Target: pilus assembly protein PilZ from *Corallococcus*, possibly one domain of it: MSEQNENQDTRTGEDRRDSPRVPMRLKVRRQGEESYLDRAGDLSLGGVGWVGEALEAGQVVEVRFALPSPLDEVQVQGEVLPPKPGMTGPVVRVRFLDLPVEVELGIARHLEAQVKDEPRSAS
Starting binder, a nanobody, numbered sequentially along the chain: QVQLVESGGGLVQPGGSLRLSCAASGFSISSSGMSWVRQAPGEGFEWVSSIWSDGQAFDGDSAKGRFTTSRDDAKNTLYLQMSNLQPEDTGVYYCATLEFSDDGVPLDSWGQGTQVTVSS

The two are predicted to dock like this:
Amino acid sequence: MSEQNENQDTRTGEDRRDSPRVPMRLKVRRQGEESYLDRAGDLSLGGVGWVGEALEAGQVVEVRFALPSPLDEVQVQGEVLPPKPGMTGPVVRVRFLDLPVEVELGIARHLEAQVKDEPRSAS
Amino acid sequence: QVQLVESGGGLVQPGGSLRLSCAASGFSISSSGMSWVRQAPGEGFEWVSSIWSDGQAFDGDSAKGRFTTSRDDAKNTLYLQMSNLQPEDTGVYYCATLEFSDDGVPLDSWGQGTQVTVSS
Repeated sequence: MSEQNENQDTRTGEDRRDSPRVPMRLKVRRQGEESYLDRAGDLSLGGVGWVGEALEAGQVVEVRFALPSPLDEVQVQGEVLPPKPGMTGPVVRVRFLDLPVEVELGIARHLEAQVKDEPRSAS
Repeated sequence: QVQLVESGGGLVQPGGSLRLSCAASGFSISSSGMSWVRQAPGEGFEWVSSIWSDGQAFDGDSAKGRFTTSRDDAKNTLYLQMSNLQPEDTGVYYCATLEFSDDGVPLDSWGQGTQVTVSS
């Protein structure tokens, strides 16, 4: 008889699902629009966010931002997420769609470099 | 401990002007983008404007041509100069930043806001 499932408690300790977020200047537009708008936002492995006028959840957007050489400015697509319960205000959150592997790695390197460049902590 | 404190609101007649301030502590605004948002009574939040660390401003539709966002990095303070105010500009004005966080800009990182009332 099959045992039980792996009833291993995977929620112990290190089950954090967030990546670091770093400030990022973004250029954004709805899919199909001609012009980009500049926004002050943030970047994580899974997406971007910014303060701006609300967009409908599910809306596909195009986002540009700069990564360190050799990628420089990249353009990716994302999907607008619904507001999280308990969060208010004109914050737009976007998850990336079909992120190319080289861009994903470039984001990861950028995030890691930002964390590593904060060495003032003596402890 | 990021803290943002808004001030400068008040009662003004249509067509009037106000200058709002946002004093930041616990981080330096010199490395961050900053935003103004507002909330009218019984309504959701509306983005007013943002300013990037290099001083470049981005205005929402309601602010274009009437409001100017600026920063004073030495005083760690963000400003919103409002002109030609109209009754629909009435509301509580908050400043905000995007900070490193698990969920973006949490509501607790905003100040209490400053009330602007435009009444004929």

All structures and binding changes reported here were computed: a structure prediction model judged each interface, and nothing was measured in the lab.

## Mutant 1: D54E, L98D

Two swaps were made in the starting design, the first parent. D54, in CDR2, only grazed target R25. L98, in CDR3, packed against target G41, W50 and V51. D54E, L98D vs. the parent (predicted binding): advantage to the parent, which was kept. The model could not place the mutant reliably, so its contacts are unknown. A likely reason is that L98D put a charge where a nonpolar side chain had met W50 and V51.

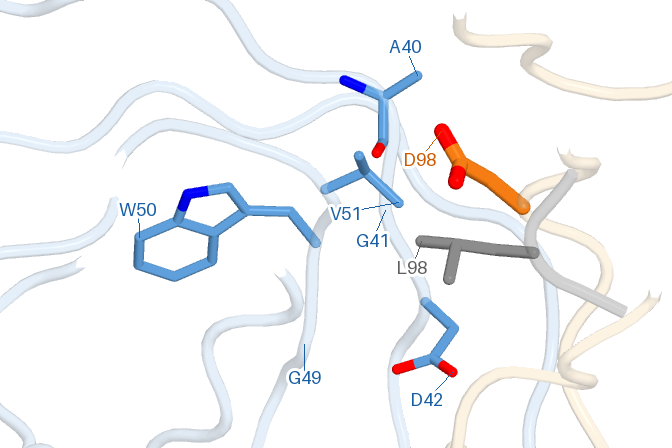
L98D near target residues G41, W50 and V51, laid onto the earlier pose, with the old side chain gray, the new one orange and the target blue. Here and below, any dashes link polar atoms that lie close in one sampled model; a bond that most other predictions lack is treated as absent in the text.

## Mutant 2: D54S, L98E

The same parent positions were changed again. D54S replaced the acid that brushed R25 with a small polar residue, and L98E replaced the leucine that packed on G41, W50 and V51. Note re D54S, L98E: predicted to weaken affinity for the target. The parent stayed in place. Again no trustworthy pose emerged. Glutamate, like aspartate, is charged and probably suits this largely nonpolar contact poorly, though the D54 swap may have contributed.

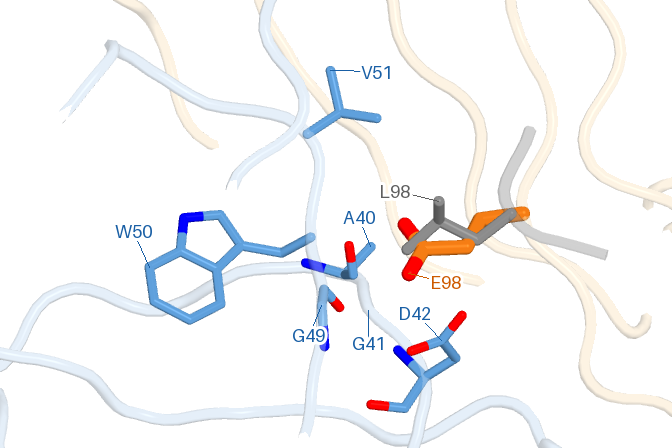
L98E near target residues G41, W50 and V51, laid onto the earlier pose.

## Mutant 3: S50F, L98Y, D102E

S50, in CDR2, lightly touched V51; L98 packed on G41, W50 and V51; and D102, in CDR3, lay against D18 of the target, an unfavorable pairing of like charges. Relative to the parent, S50F, L98Y and D102E together weakened the predicted association with the target, and the parent was retained. The mutant's contacts could not be resolved. D102E kept the negative charge near D18, while the two aromatic swaps added bulk that may have fitted badly. The three effects cannot be separated.

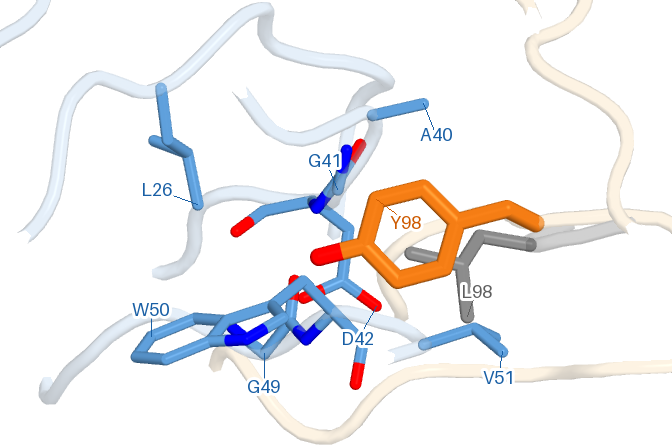
L98Y near target residues G41, W50 and V51, laid onto the earlier pose.

## Mutant 4: F100E, D103E

Both swaps fell in CDR3. F100 packed on target R21, V22 and P23, while D103 formed a salt bridge with K84. With F100E and D103E in place, the binder plausibly bound the target worse, by the model's estimate, and the parent was unchanged. No dependable interface was predicted. D103E preserved the charge, so the loss of the F100 aromatic ring against V22 and P23 is the more likely cause, but the pair was not tested apart.

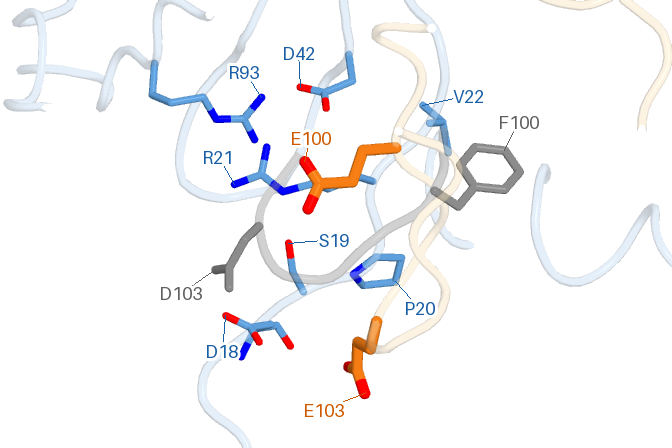
F100E and D103E near target residues R21, V22 and P23, laid onto the earlier pose.

## Mutant 5: W52F, F58H, G104W

In CDR2, W52 packed on target M24, R25 and A40, and F58 packed on D38 and R39. G104, in CDR3, had no steady contact. W52F, F58H, G104W vs. the parent (predicted binding): advantage to the parent, which went forward again. The new side chains could not be placed with confidence. One possibility is that G104W forced a large ring into a spot occupied by glycine, but the contacts do not settle which swap mattered.

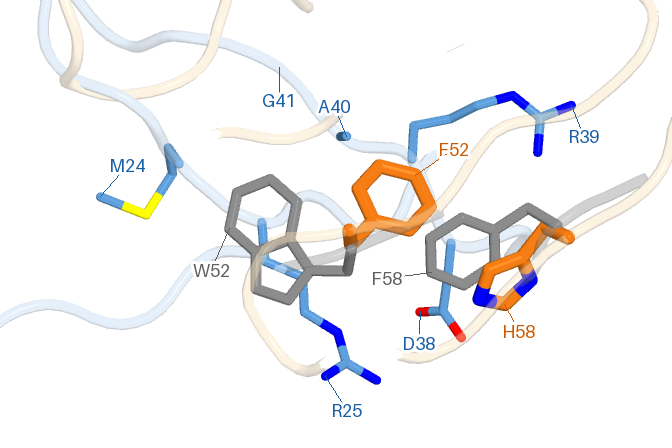
W52F and F58H near target residues M24, R25, D38, R39 and A40, laid onto the earlier pose.

## Mutant 6: G33Y, L98M

G33, in CDR1, barely reached target A40, and L98 packed on G41, W50 and V51. Note re G33Y, L98M: predicted to leave affinity for the target about as it was. The parent was not replaced. The pose shifted: Y33 now packed on A40 and G41, M98 met D42 and V51, and framework residue F45 lost its contact with T88. Methionine is nonpolar like leucine, which may be why this change at 98 was tolerated.

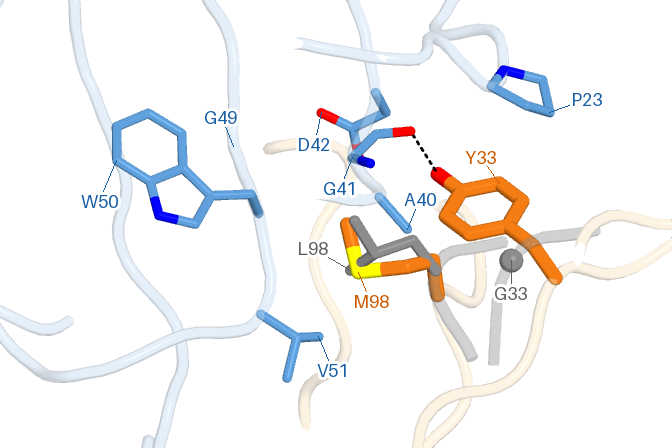
G33Y and L98M near target residues A40, G41, D42 and V51.

## Mutant 7: S35L, F58K, E99R

S35, in CDR1, packed on target V51; F58 packed on D38 and R39; and E99, in CDR3, touched D42 only lightly. Relative to the parent, S35L, F58K and E99R weakened the predicted association with the target, so the parent held. No reliable pose was available to show the new contacts. F58K exchanged a nonpolar side chain for a positive charge beside R39, a plausible source of trouble, although the other two swaps could also have contributed.

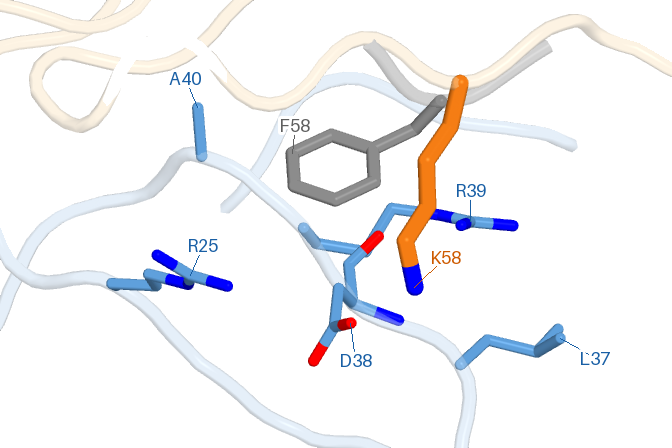
F58K near target residues D38 and R39, laid onto the earlier pose.

## Mutant 8: S32Y, P106Q

Neither S32, in CDR1, nor P106, in CDR3, had a steady contact with the target. With S32Y and P106Q in place, the binder plausibly bound the target far better, according to the model, and this mutant became the parent. Y32 still made no steady contact, but Q106 packed on M87. The pose also shifted. F100 gained packing on D42, and the backbones of D102 and V105 hydrogen-bonded to R21 and D42; packing of S35 on V51, F45 on P90 and L98 on G41 was lost. The new CDR3 contacts probably helped, but the swaps' separate shares are unknown.

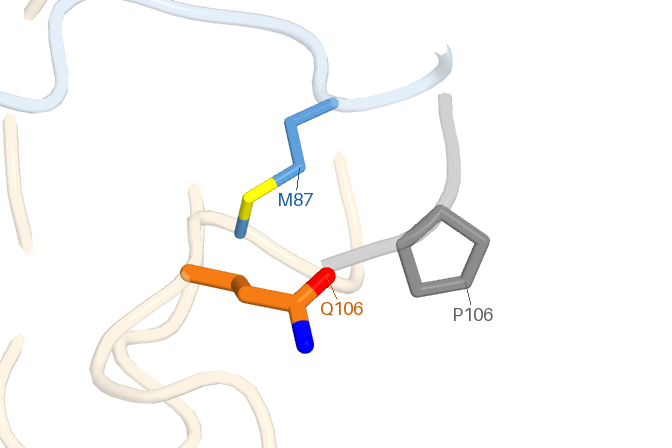
P106Q near target residue M87, with the old binder laid onto the new pose.

## Mutant 9: S101Q, D103Q

In the new parent, S101 grazed target R21 and D103 held its salt bridge with K84; both lie in CDR3. S101Q, D103Q vs. the parent (predicted binding): advantage to the parent, which was carried on. Q101 still only grazed R21, and Q103 touched R21 and K84 lightly. D61 and L98 gained packing on E53 and V51, while F58 lost R25 and Q106 lost M87. The neutral Q103 could not keep the charge pair with K84, the likeliest reason for the decline.

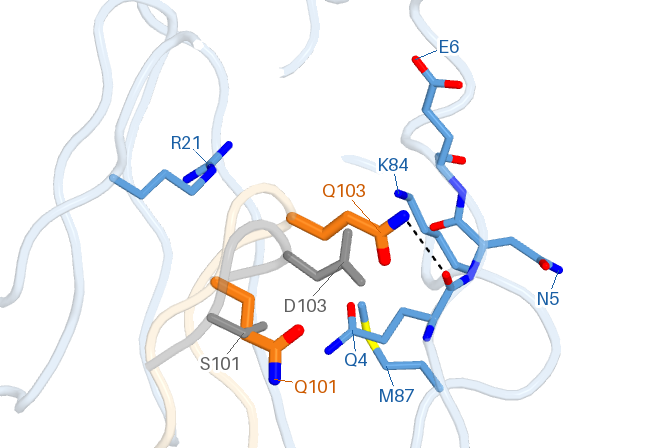
S101Q and D103Q near target residues R21, K84 and M87.

## Mutant 10: D59N, G104D

D59, in CDR2, brushed target R39, and G104 brushed R21 and D42. Note re D59N, G104D: predicted to weaken affinity for the target greatly. The parent remained. N59 kept its slight touch on R39, while D104 formed salt bridges with K84 and R93 and packed on M87 and R93. V105 exchanged packing on V51 for G49, and Q106 lost M87. The new charge pairs would suggest a gain, so the contacts do not readily explain the large drop.

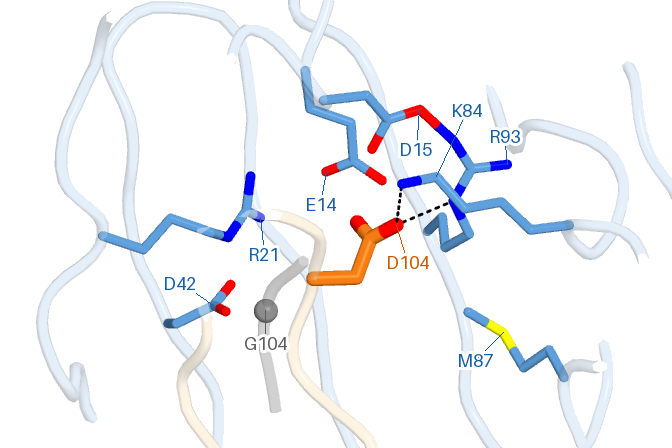
G104D near target residues K84, M87 and R93.

## Mutant 11: F58P, E99D

F58 now packed on target R25, D38, R39 and A40, and E99 lightly touched S123. Relative to the parent, F58P and E99D greatly weakened the predicted association with the target, leaving the parent in place. Neither new residue made a steady contact. L98 gained V51 and F100 gained G41, but the D102 backbone bond to R21 and the packing of L107 on P90 disappeared. The probable cause is that proline was too short to replace phenylalanine's broad contact.

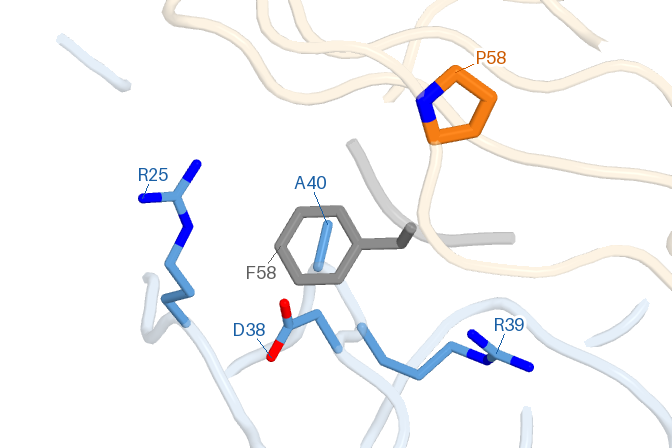
F58P near target residues R25, D38, R39 and A40.

## Mutant 12: Q56E, L98M, D108A

Q56, in CDR2, packed on and hydrogen-bonded to target R25. L98 only skimmed A40 and V51, and D108, in CDR3, had no steady contact. With Q56E, L98M and D108A in place, the binder plausibly bound the target better, in the model's view, and it became the parent. E56 formed a salt bridge with R25 and M98 packed on A40, while A108 still touched nothing steadily. W52 lost its packing on M24 and R25. The opposite charge facing R25 is a sensible explanation, but the gain belongs to the trio.

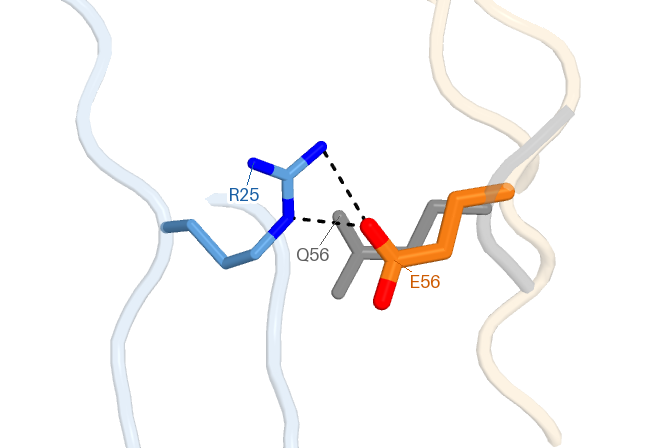
Q56E near target residue R25.

## Mutant 13: W52F, F58V, E99S

W52 packed on target P23 and A40, F58 on R25, D38, R39 and A40, and E99 grazed A122. W52F, F58V, E99S vs. the parent (predicted binding): a tie, and the parent was kept. F52 packed on M24, R25 and A40, V58 held D38 and R39, and S99 had no steady contact. Elsewhere, F45 gained P90 and V105 gained G49, while F100 lost D42 and L107 lost P90. Nonpolar side chains at 52 and 58 probably preserved enough of the surface.

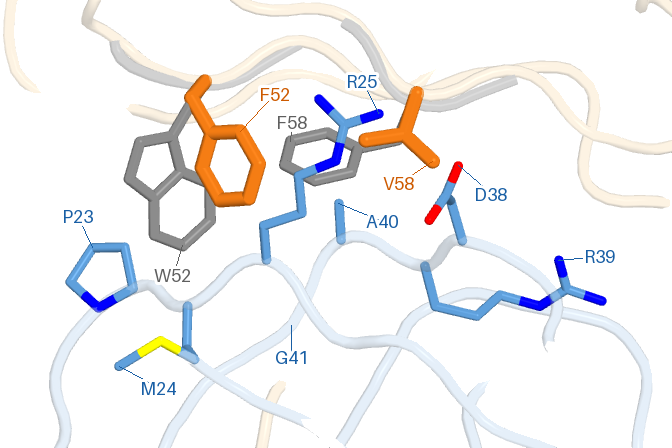
W52F and F58V near target residues M24, R25, D38, R39 and A40, with the old binder laid onto the new pose.

## Mutant 14: W52F, S53T, E99S

W52 and E99 began with the same contacts as before, and S53, in CDR2, had none that was steady. Note re W52F, S53T, E99S: predicted to leave affinity for the target much as it was. The parent did not change. F52 packed on P23, M24, R25 and A40, whereas T53 and S99 made no steady contact. Framework residue E46 came near E53, a like charge, and V105 gained G49. An aromatic ring at 52 was retained, which fits the small effect.

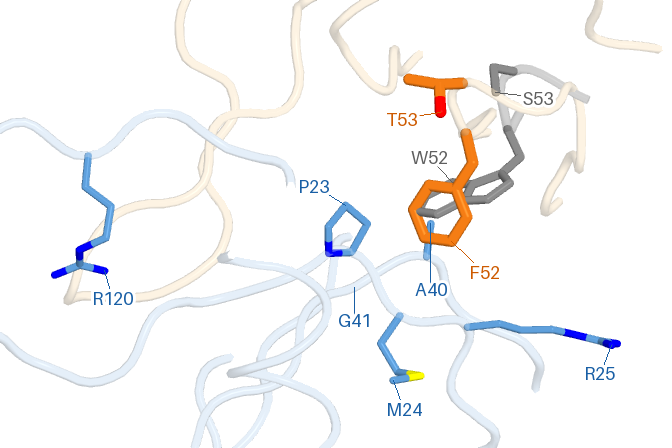
W52F and S53T near target residues P23, M24, R25 and A40.

## Mutant 15: I29F, F58V

I29, in CDR1, had no steady target contact; F58 packed on R25, D38, R39 and A40. Relative to the parent, I29F and F58V strengthened the predicted association with the target, and the mutant became the parent. F29 also stayed clear of the target, and V58 packed only on D38 and R39. W52 regained M24 and R25, while E56 lost its packing on R25. The smaller valine may have left W52 more room, but I29F could have contributed too.

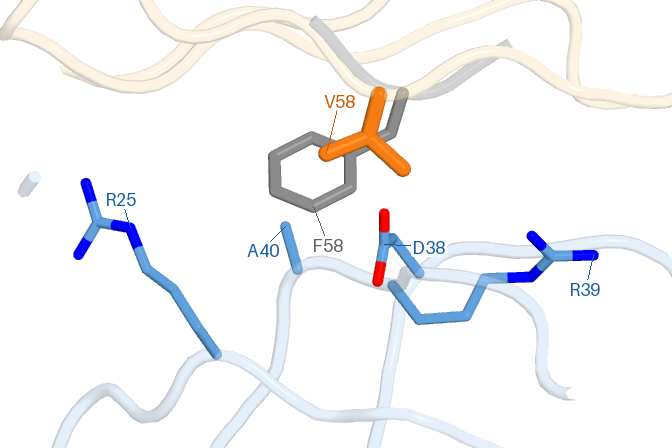
F58V near target residues R25, D38, R39 and A40.

## Mutant 16: Y32H, G104K

Y32 lightly touched target A122, and G104 brushed R21 and D42. With Y32H and G104K in place, the binder plausibly bound the target worse, as modelled, and the parent was retained. H32 lost its slight contact. K104 packed on R21 but lay near the like charges of R21 and K84. The D103 salt bridge with K84 vanished, as did packing of V105 on V51 and Q106 on M87. Positive charge crowding a basic patch is the likely reason.

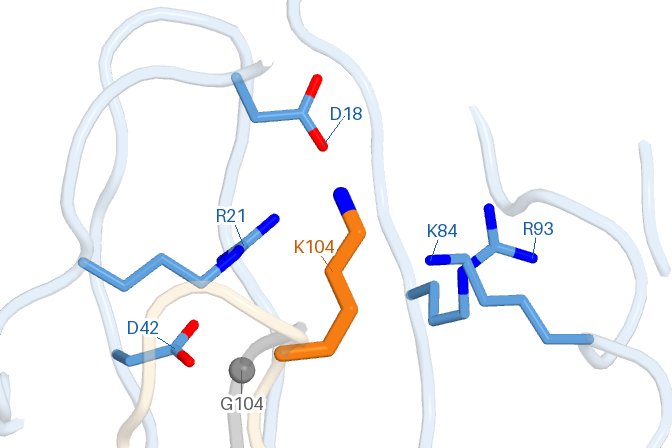
G104K near target residues R21, D42 and K84.

## Mutant 17: W52K, E56Y

W52 packed on target P23, M24, R25 and A40, and E56 held a salt bridge with R25. W52K, E56Y vs. the parent (predicted binding): a large advantage to the parent. K52 packed on A40 and S123 but sat near R25, a like charge; Y56 packed on R25 and D38 and hydrogen-bonded to D38. The pair replaced an aromatic surface and an acid with a lysine facing R25, which probably outweighed the new bond.

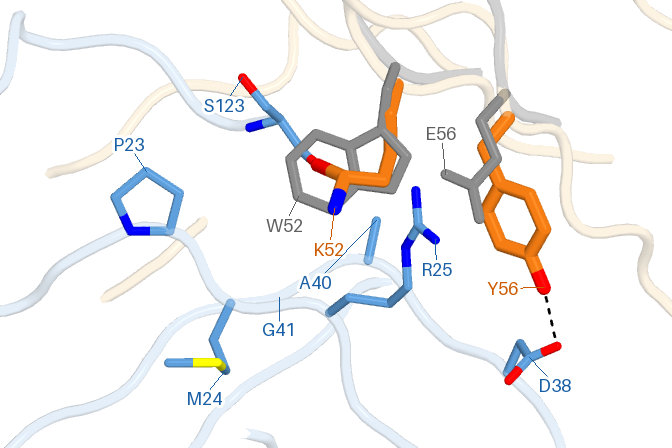
W52K and E56Y near target residues P23, M24, R25, D38 and A40.

## Final design and lessons

The overall best was mutant 15, predicted to bind far better than the start. It carries I29F, S32Y, Q56E, F58V, L98M, P106Q and D108A: QVQLVESGGGLVQPGGSLRLSCAASGFSFSSYGMSWVRQAPGEGFEWVSSIWSDGEAVDGDSAKGRFTTSRDDAKNTLYLQMSNLQPEDTGVYYCATMEFSDDGVQLASWGQGTQVTVSS

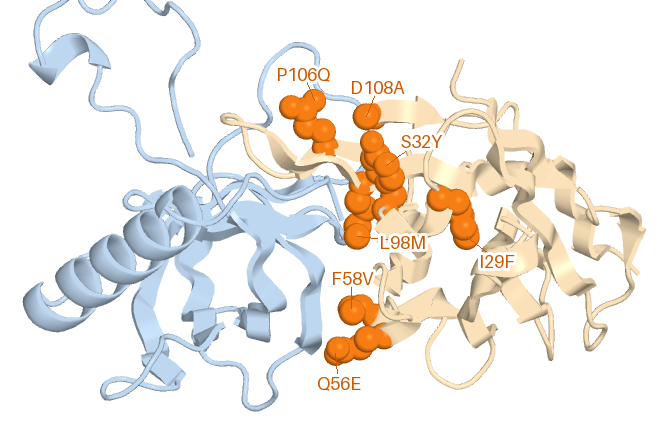
The whole final complex, with the target pale blue, the binder pale orange and the side chains that differ from the start as orange spheres.

The predictions favor a binder that covers the target's nonpolar patches and answers its basic residues with acids. At 52, an aromatic side chain suits P23, M24, R25 and A40: phenylalanine twice held level with tryptophan, while lysine came with a large loss. At 58, a compact nonpolar residue such as valine suits D38 and R39; histidine, lysine and proline all appeared in weaker mutants. At 98, methionine is favored over acids or tyrosine, and F100 is best left aromatic.

Acids are expected to serve at 56, facing R25, and at 103, facing K84. Q106 appears useful against M87, although it arrived with S32Y. Glycine is the safest choice at 104, since tryptophan, aspartate and lysine all accompanied losses. The main things to avoid are positive charge near R21, R25 or K84 and acids at 98. Because every mutant combined swaps, these remain leanings, not isolated effects.